# Reading the interface of a Rap1a minibinder

A methionine projects from a helix in the middle of this site, among hydrophobic side chains from three binder helices. It belongs to the target, a Rap1a immunity protein domain-containing protein from Rhodobacterales. All structures and outcomes here are computed predictions, untested by experiment.

Target sequence: MAVTGLAICPQVSLAEGFTGKDFSAWPVESQDSFIQTSVTMAGVVLTQLQPEKSTCIDKWYIGEGRRAERDAYIRETIIAYSNFHPSGTLLAILVEACGSLK

Starting minibinder, with 76 residues and four helices: MKKEDFLKALKEFKENKDSPEYKDAYGDIYAPKDLSPEQKEELAEIVEKSLEKMAEYLENPEKLDKVLEKIFGKKQ

The two are predicted to dock like this:
Amino acid sequence: MAVTGLAICPQVSLAEGFTGKDFSAWPVESQDSFIQTSVTMAGVVLTQLQPEKSTCIDKWYIGEGRRAERDAYIRETIIAYSNFHPSGTLLAILVEACGSLK
Amino acid sequence: MKKEDFLKALKEFKENKDSPEYKDAYGDIYAPKDLSPEQKEELAEIVEKSLEKMAEYLENPEKLDKVLEKIFGKKQ
């Protein structure tokens, strides 16, 4: 039984040209994993640099049980603006929600 | 925020990701379940590249401004 489940991003994971088009071809579970881990990791990194932004991101992303809503919003936005790198789109969403990351 | 500072914080996480302090503070960052060890490692690499790309946007405000303008109609 072949593991087709390097479903995370088998083809473009290490490529510099990774875009929302590539992301849109991923299984939804892989899209969700990328989003959840990337937001969490950005929060981890920001705790060391701008803790108030990390707190804002945590409230925005997880607060009041909104993670699923935020996952859907982020996913749809990455796909809708598919010419951008998904990380650029994700960062823009976080900046819009929580302000500039100085 | 300087790209160097962001990348330094990311590097510190990579070196300490298995430590109790990081796990206690942030739980299991692979919250989506049922990933094999290989899939978790692949996800970690992809996310690391994602954060490195974010650092590039933080260093290049014009690039970030274009994304903000296109999606939200804003400029930094």

Substitutions are always in the binder. Each candidate is built on, and compared with, the best design so far.

## The central target helix and its flanks

Q: I only have budget for variants predicted to improve binding. Does I29V/Y57Q/I71L qualify?

A: It doesn't; predicted binding falls sharply. Originally, binder Ile29 touches target Thr40 and Met41, binder Tyr57 covers target Gly88 and Leu91, and binder Ile71 meets target Thr77, Tyr81 and Thr89. The candidate cannot be placed reliably, so its contacts offer no explanation.

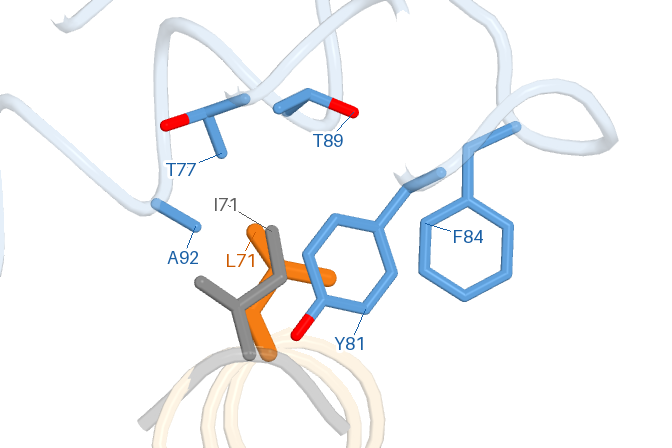
I71L near target Thr77, Tyr81 and Thr89, with the old side chain gray, the new one orange and target residues blue. Each close-up shows one of several predicted models, with close polar atoms joined by dashes; the text counts only contacts that most of the models share.

Q: Could you tell me whether A9L/L51Y/Q76S improves affinity?

A: No, predicted affinity drops steeply. Binder Leu51 lies against target Met41 and Ala42; tyrosine trades Ala42 for Ser38 and a hydrogen bond to Thr37's backbone. The ring may be too bulky here, although binder position 9 also loses target Leu49. Position 76 makes no lasting contact.

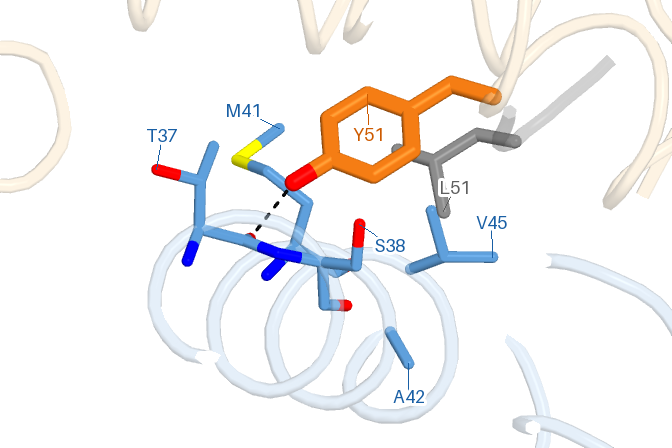
L51Y beside target Thr37, Ser38, Met41 and Ala42.

Q: How does F6L/Y26R/K74L affect the thermodynamic favourability of binding?

A: It goes far down in the prediction. The original binder residues supply Phe6's packing against target Val45, Leu46 and Leu49, Tyr26's hydrogen bond to target Thr47, and Lys74's salt bridge to target Glu96. No trustworthy bound arrangement emerges, leaving the cause unresolved.

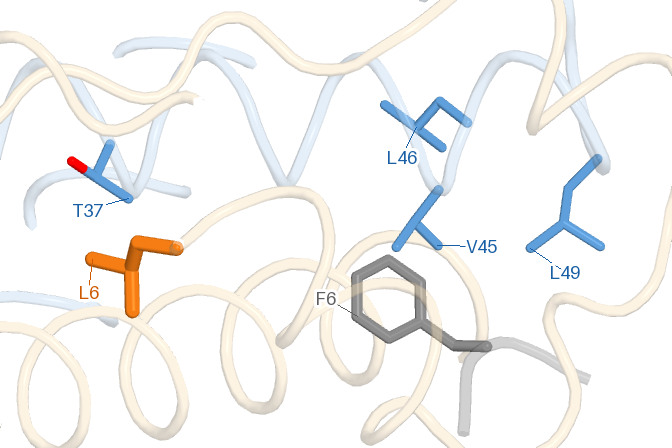
F6L overlaid on the earlier pose, near target Val45, Leu46 and Leu49.

Q: For binding, is E12K/P32N/L51M an upgrade or a downgrade?

A: A predicted upgrade, and all three substitutions carry forward. Binder Met51 keeps target Met41 and Ala42 and adds Ser38, perhaps because a flexible chain fits where a ring struggles. Binder Lys12 and Asn32 only graze the target. Backbone hydrogen bonds also appear from binder Ala9 and Ala25 to target Gln48 and Thr37, respectively, so the credit cannot be assigned.

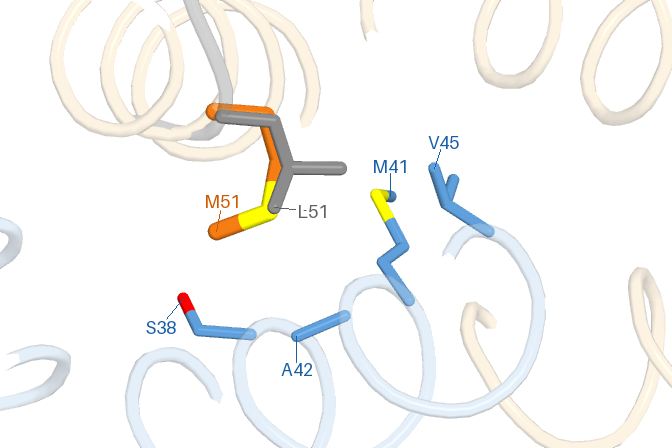
L51M beside target Ser38, Met41 and Ala42.

## Around the target's last helix and polar rim

Q: On a budget reserved for better binders, does A25S/K53L qualify?

A: It doesn't; modelled binding goes down. Binder Ala25 touches target Thr40 and hydrogen-bonds to Thr37, and serine loses both. Binder position 53 keeps target His85, which suggests the trouble lies at 25.

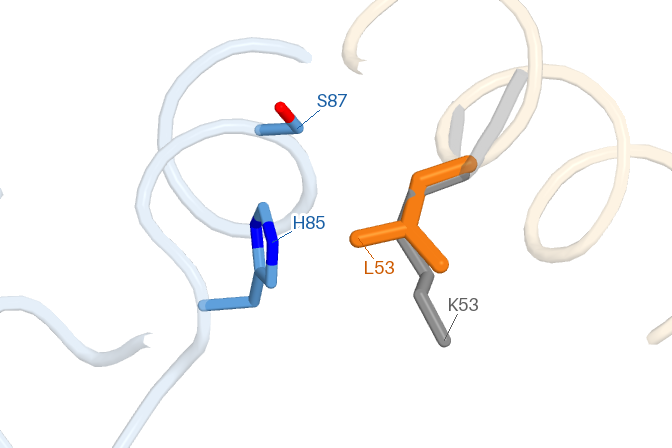
K53L near target His85 and Ser87.

Q: Would you tell me whether E48R/F72A improves affinity?

A: No, computed affinity drops greatly. Binder Phe72 covers target Ala92, Ile93 and Glu96, which alanine fails to reach. Position 48 has little contact to lose, so the missing ring is the likelier cause.

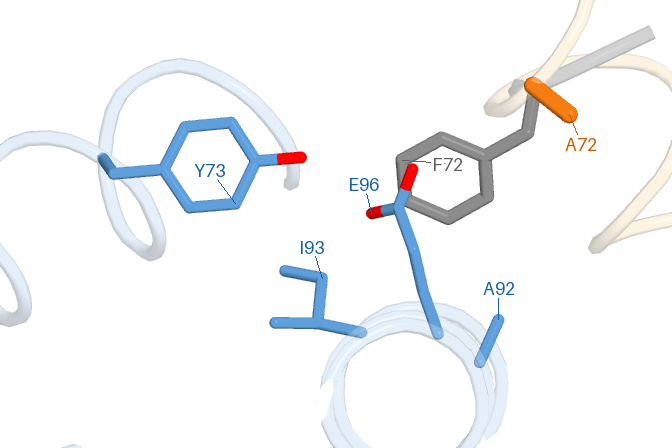
F72A near target Ala92, Ile93 and Glu96.

Q: What does D28Y/Q39E do to the favourability of binding?

A: Predicted favourability goes up, and both substitutions are kept. Binder Asp28 forms a salt bridge with target Arg67. Tyrosine instead lies against that arginine, hydrogen-bonds to it and adds target Thr37, while retaining Ser33 and Gln36. This broader surface plausibly helps, since binder position 39 loosens its contact with target Ile8.

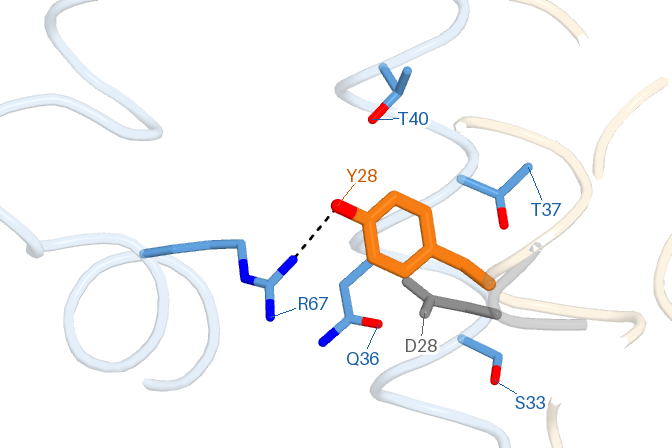
D28Y among target Ser33, Gln36, Thr37 and Arg67.

Q: Is D24E/K63E/L68M an upgrade or a downgrade?

A: A modelled upgrade, making this the best design so far. Binder Glu24 reaches target Thr40, which the shorter aspartate misses. Binder Met68 keeps target Ala92 and Val95 and adds Glu96, while position 63 stays off the interface. Either extension in reach could contribute.

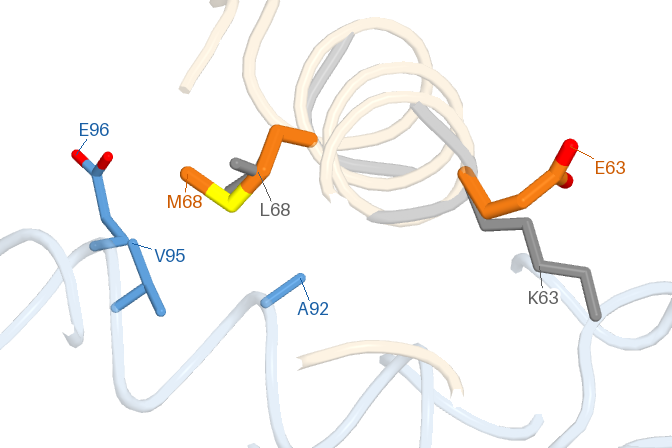
L68M and K63E, with target Ala92, Val95 and Glu96.

## The binder's second helix and the surrounding contacts

Q: If I can fund only gains in binding, does Y28F/I46L/M68L qualify?

A: It doesn't; predicted binding is about flat. Binder Phe28 still rests against target Gln36 and Arg67, suggesting that tyrosine's hydroxyl is dispensable. Binder Leu46 swaps target Phe34 for Leu14, and binder Leu68 gives up target Glu96.

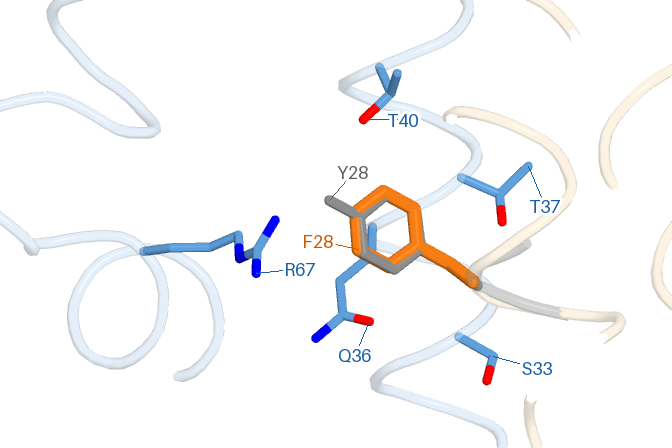
Y28F among target Ser33, Gln36, Thr37 and Arg67.

Q: May I ask whether A9M/E24R/E45R improves affinity?

A: No, expected affinity is roughly steady. Binder Arg24 still touches target Thr40, so length may matter more than charge there. Binder Met9 keeps target Gln48 and Leu49 without the backbone hydrogen bond, and binder Arg45 leaves target Leu14.

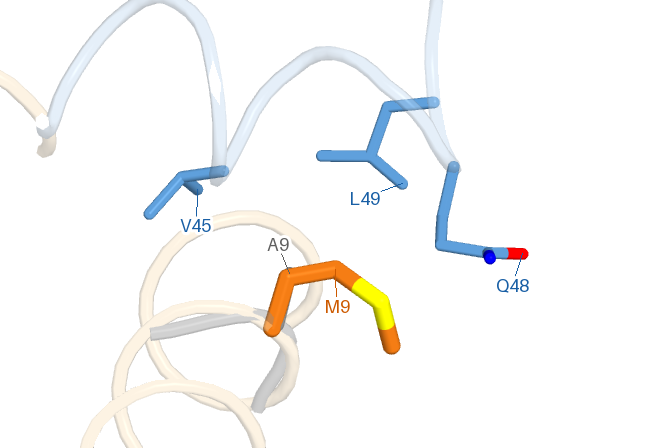
A9M near target Val45, Gln48 and Leu49.

Q: How is the favourability of binding affected by E24D/N32D/M68L?

A: It is predicted to go down. Binder Asp24 scarcely reaches target Thr40, and binder Leu68 again loses target Glu96. Binder Asp32 preserves a hydrogen bond to target Ser33 but adds negative charge. Because M68L also appears in a neutral candidate, the aspartates look more suspect.

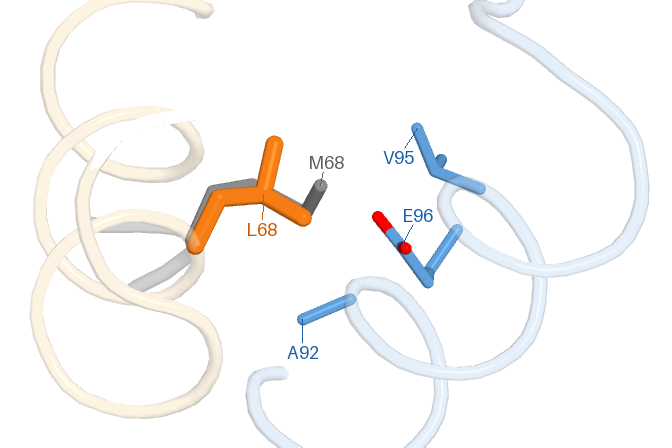
M68L beside target Ala92, Val95 and Glu96.

Q: Does M1Q/Y28Q/L35I count as an upgrade or a downgrade?

A: A large predicted downgrade. Binder Met1 touches target Leu46, Leu49, Gln50 and Lys102, and glutamine holds none of them. Binder Gln28 keeps its hydrogen bonds but stops packing against target Arg67, while position 35 remains marginal. Lost packing at either 1 or 28 could explain the fall.

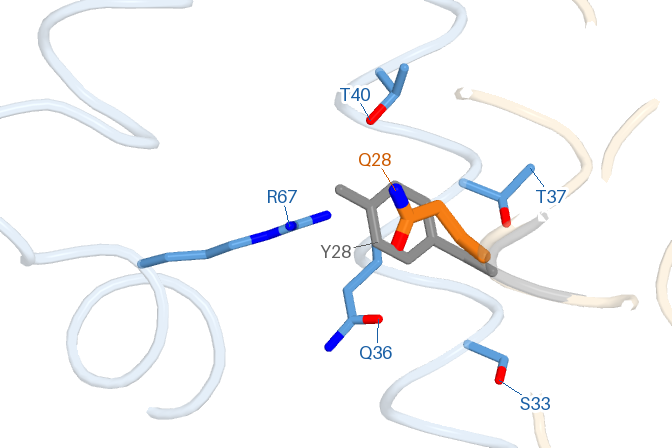
Y28Q among target Ser33, Gln36, Thr37 and Arg67.

## The binder's first and third helices

Q: My budget covers only improved binding. Does D5I/F13G qualify?

A: It doesn't; computed binding weakens. Glycine removes binder Phe13's ring from target Met41 and Val44 and may loosen the helix. Binder Ile5 gains target Gln48 and Leu49, apparently too little compensation, and binder Met1 sheds contacts.

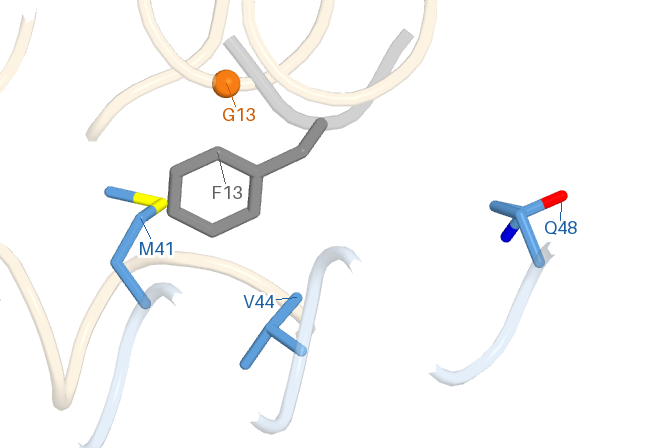
F13G near target Met41, Val44 and Gln48.

Q: Can you say whether K12T/E39D/K70E improves affinity?

A: No, predicted affinity holds about level. Binder Thr12 settles against target Gln48, and binder Asp39 remains peripheral. Binder position 70 touches target Tyr81 and Phe84 with either charge, which suggests that its carbon chain does the work.

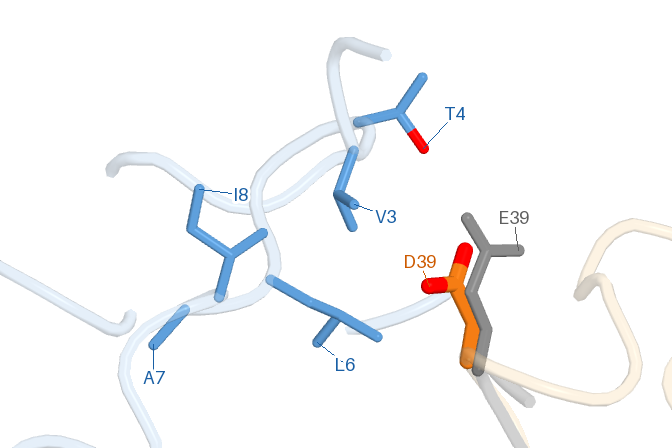
E39D near target Thr4, Leu6, Ala7 and Ile8.

Q: How does binding favourability respond to F6M/K12S/L58Y?

A: Modelled favourability falls a long way. Binder Met6 keeps target Val45 but loses Leu49, and position 12 still only brushes target Gln48. Binder Tyr58 retains target Leu91 and Leu101, though with a larger, more polar group. Lost coverage at 6 and crowding at 58 are both possible causes.

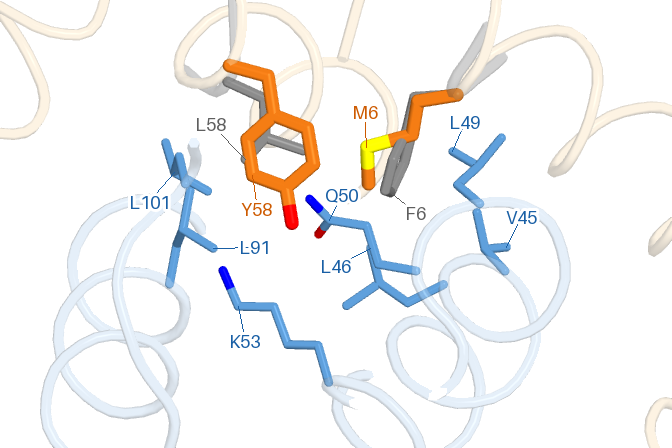
L58Y and F6M, with target Val45, Leu49, Leu91 and Leu101.

Q: Is the E45K/M54N candidate an upgrade or a downgrade?

A: A predicted downgrade. Binder Met54 sits among target Ala42, Ser87, Leu90 and Leu91, whereas asparagine reaches only Leu91. A short polar group probably suits this largely hydrophobic pocket poorly, although binder Lys45 also loses target Leu14.

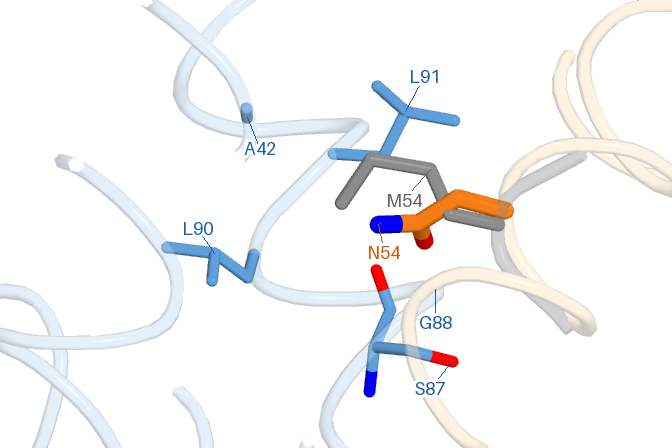
M54N among target Ala42, Ser87, Leu90 and Leu91.

Q: With money only for tighter binders, does F6L/I29M/E42N qualify?

A: It doesn't; predicted binding drops heavily. Binder Leu6 trades target Leu49 for Leu46, and nearby binder Ala9 loses target Leu49 and its hydrogen bond to Gln48. Binder Met29 keeps target Thr37, while binder Asn42 moves from target Cys9 to Pro10 and Val12. A disturbed first helix is one plausible explanation.

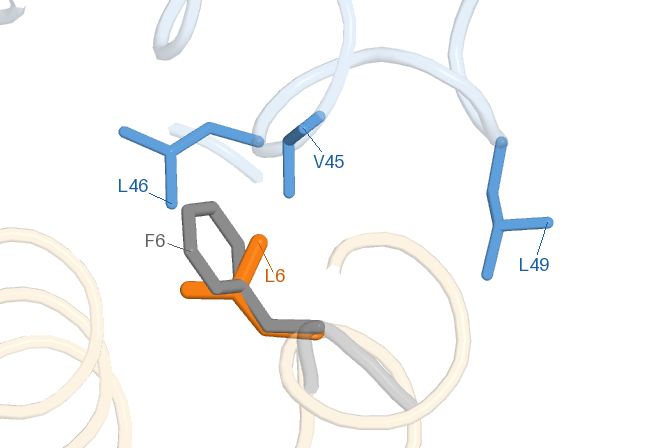
F6L beside target Val45, Leu46 and Leu49.

## The whole interface

The best design overall carries E12K/D24E/D28Y/P32N/Q39E/L51M/K63E/L68M. It is predicted to bind far better than the start, with a confidently modelled interface.

Final sequence: MKKEDFLKALKKFKENKDSPEYKEAYGYIYANKDLSPEEKEELAEIVEKSMEKMAEYLENPEELDKVMEKIFGKKQ

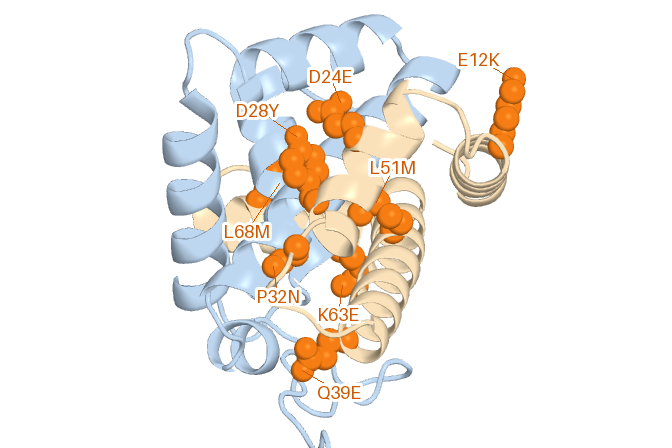
The final complex, with the target pale blue, the binder pale orange and side chains that differ from the start as orange spheres.

The predictions favour broad hydrophobic coverage. Binder Met1, Phe6 and Phe13 cover the target helix from Met41 to Leu49, with flexible binder Met51 alongside. Binder Met54, Leu58, Ile71 and Phe72 supply nonpolar bulk around the target's last helix. At the polar rim, the predictions favour an aromatic ring at binder position 28 against target Arg67, alanine at 25, and a side chain at 24 long enough to reach target Thr40. Charge appears negotiable at binder positions 24 and 70.

Because substitutions arrive in groups, these preferences are inferences. With that caution, the predictions argue against replacing binder Phe6, stripping the rings from 13 or 72, putting polar amides at 1 or 54, and introducing tyrosine at 51 or 58.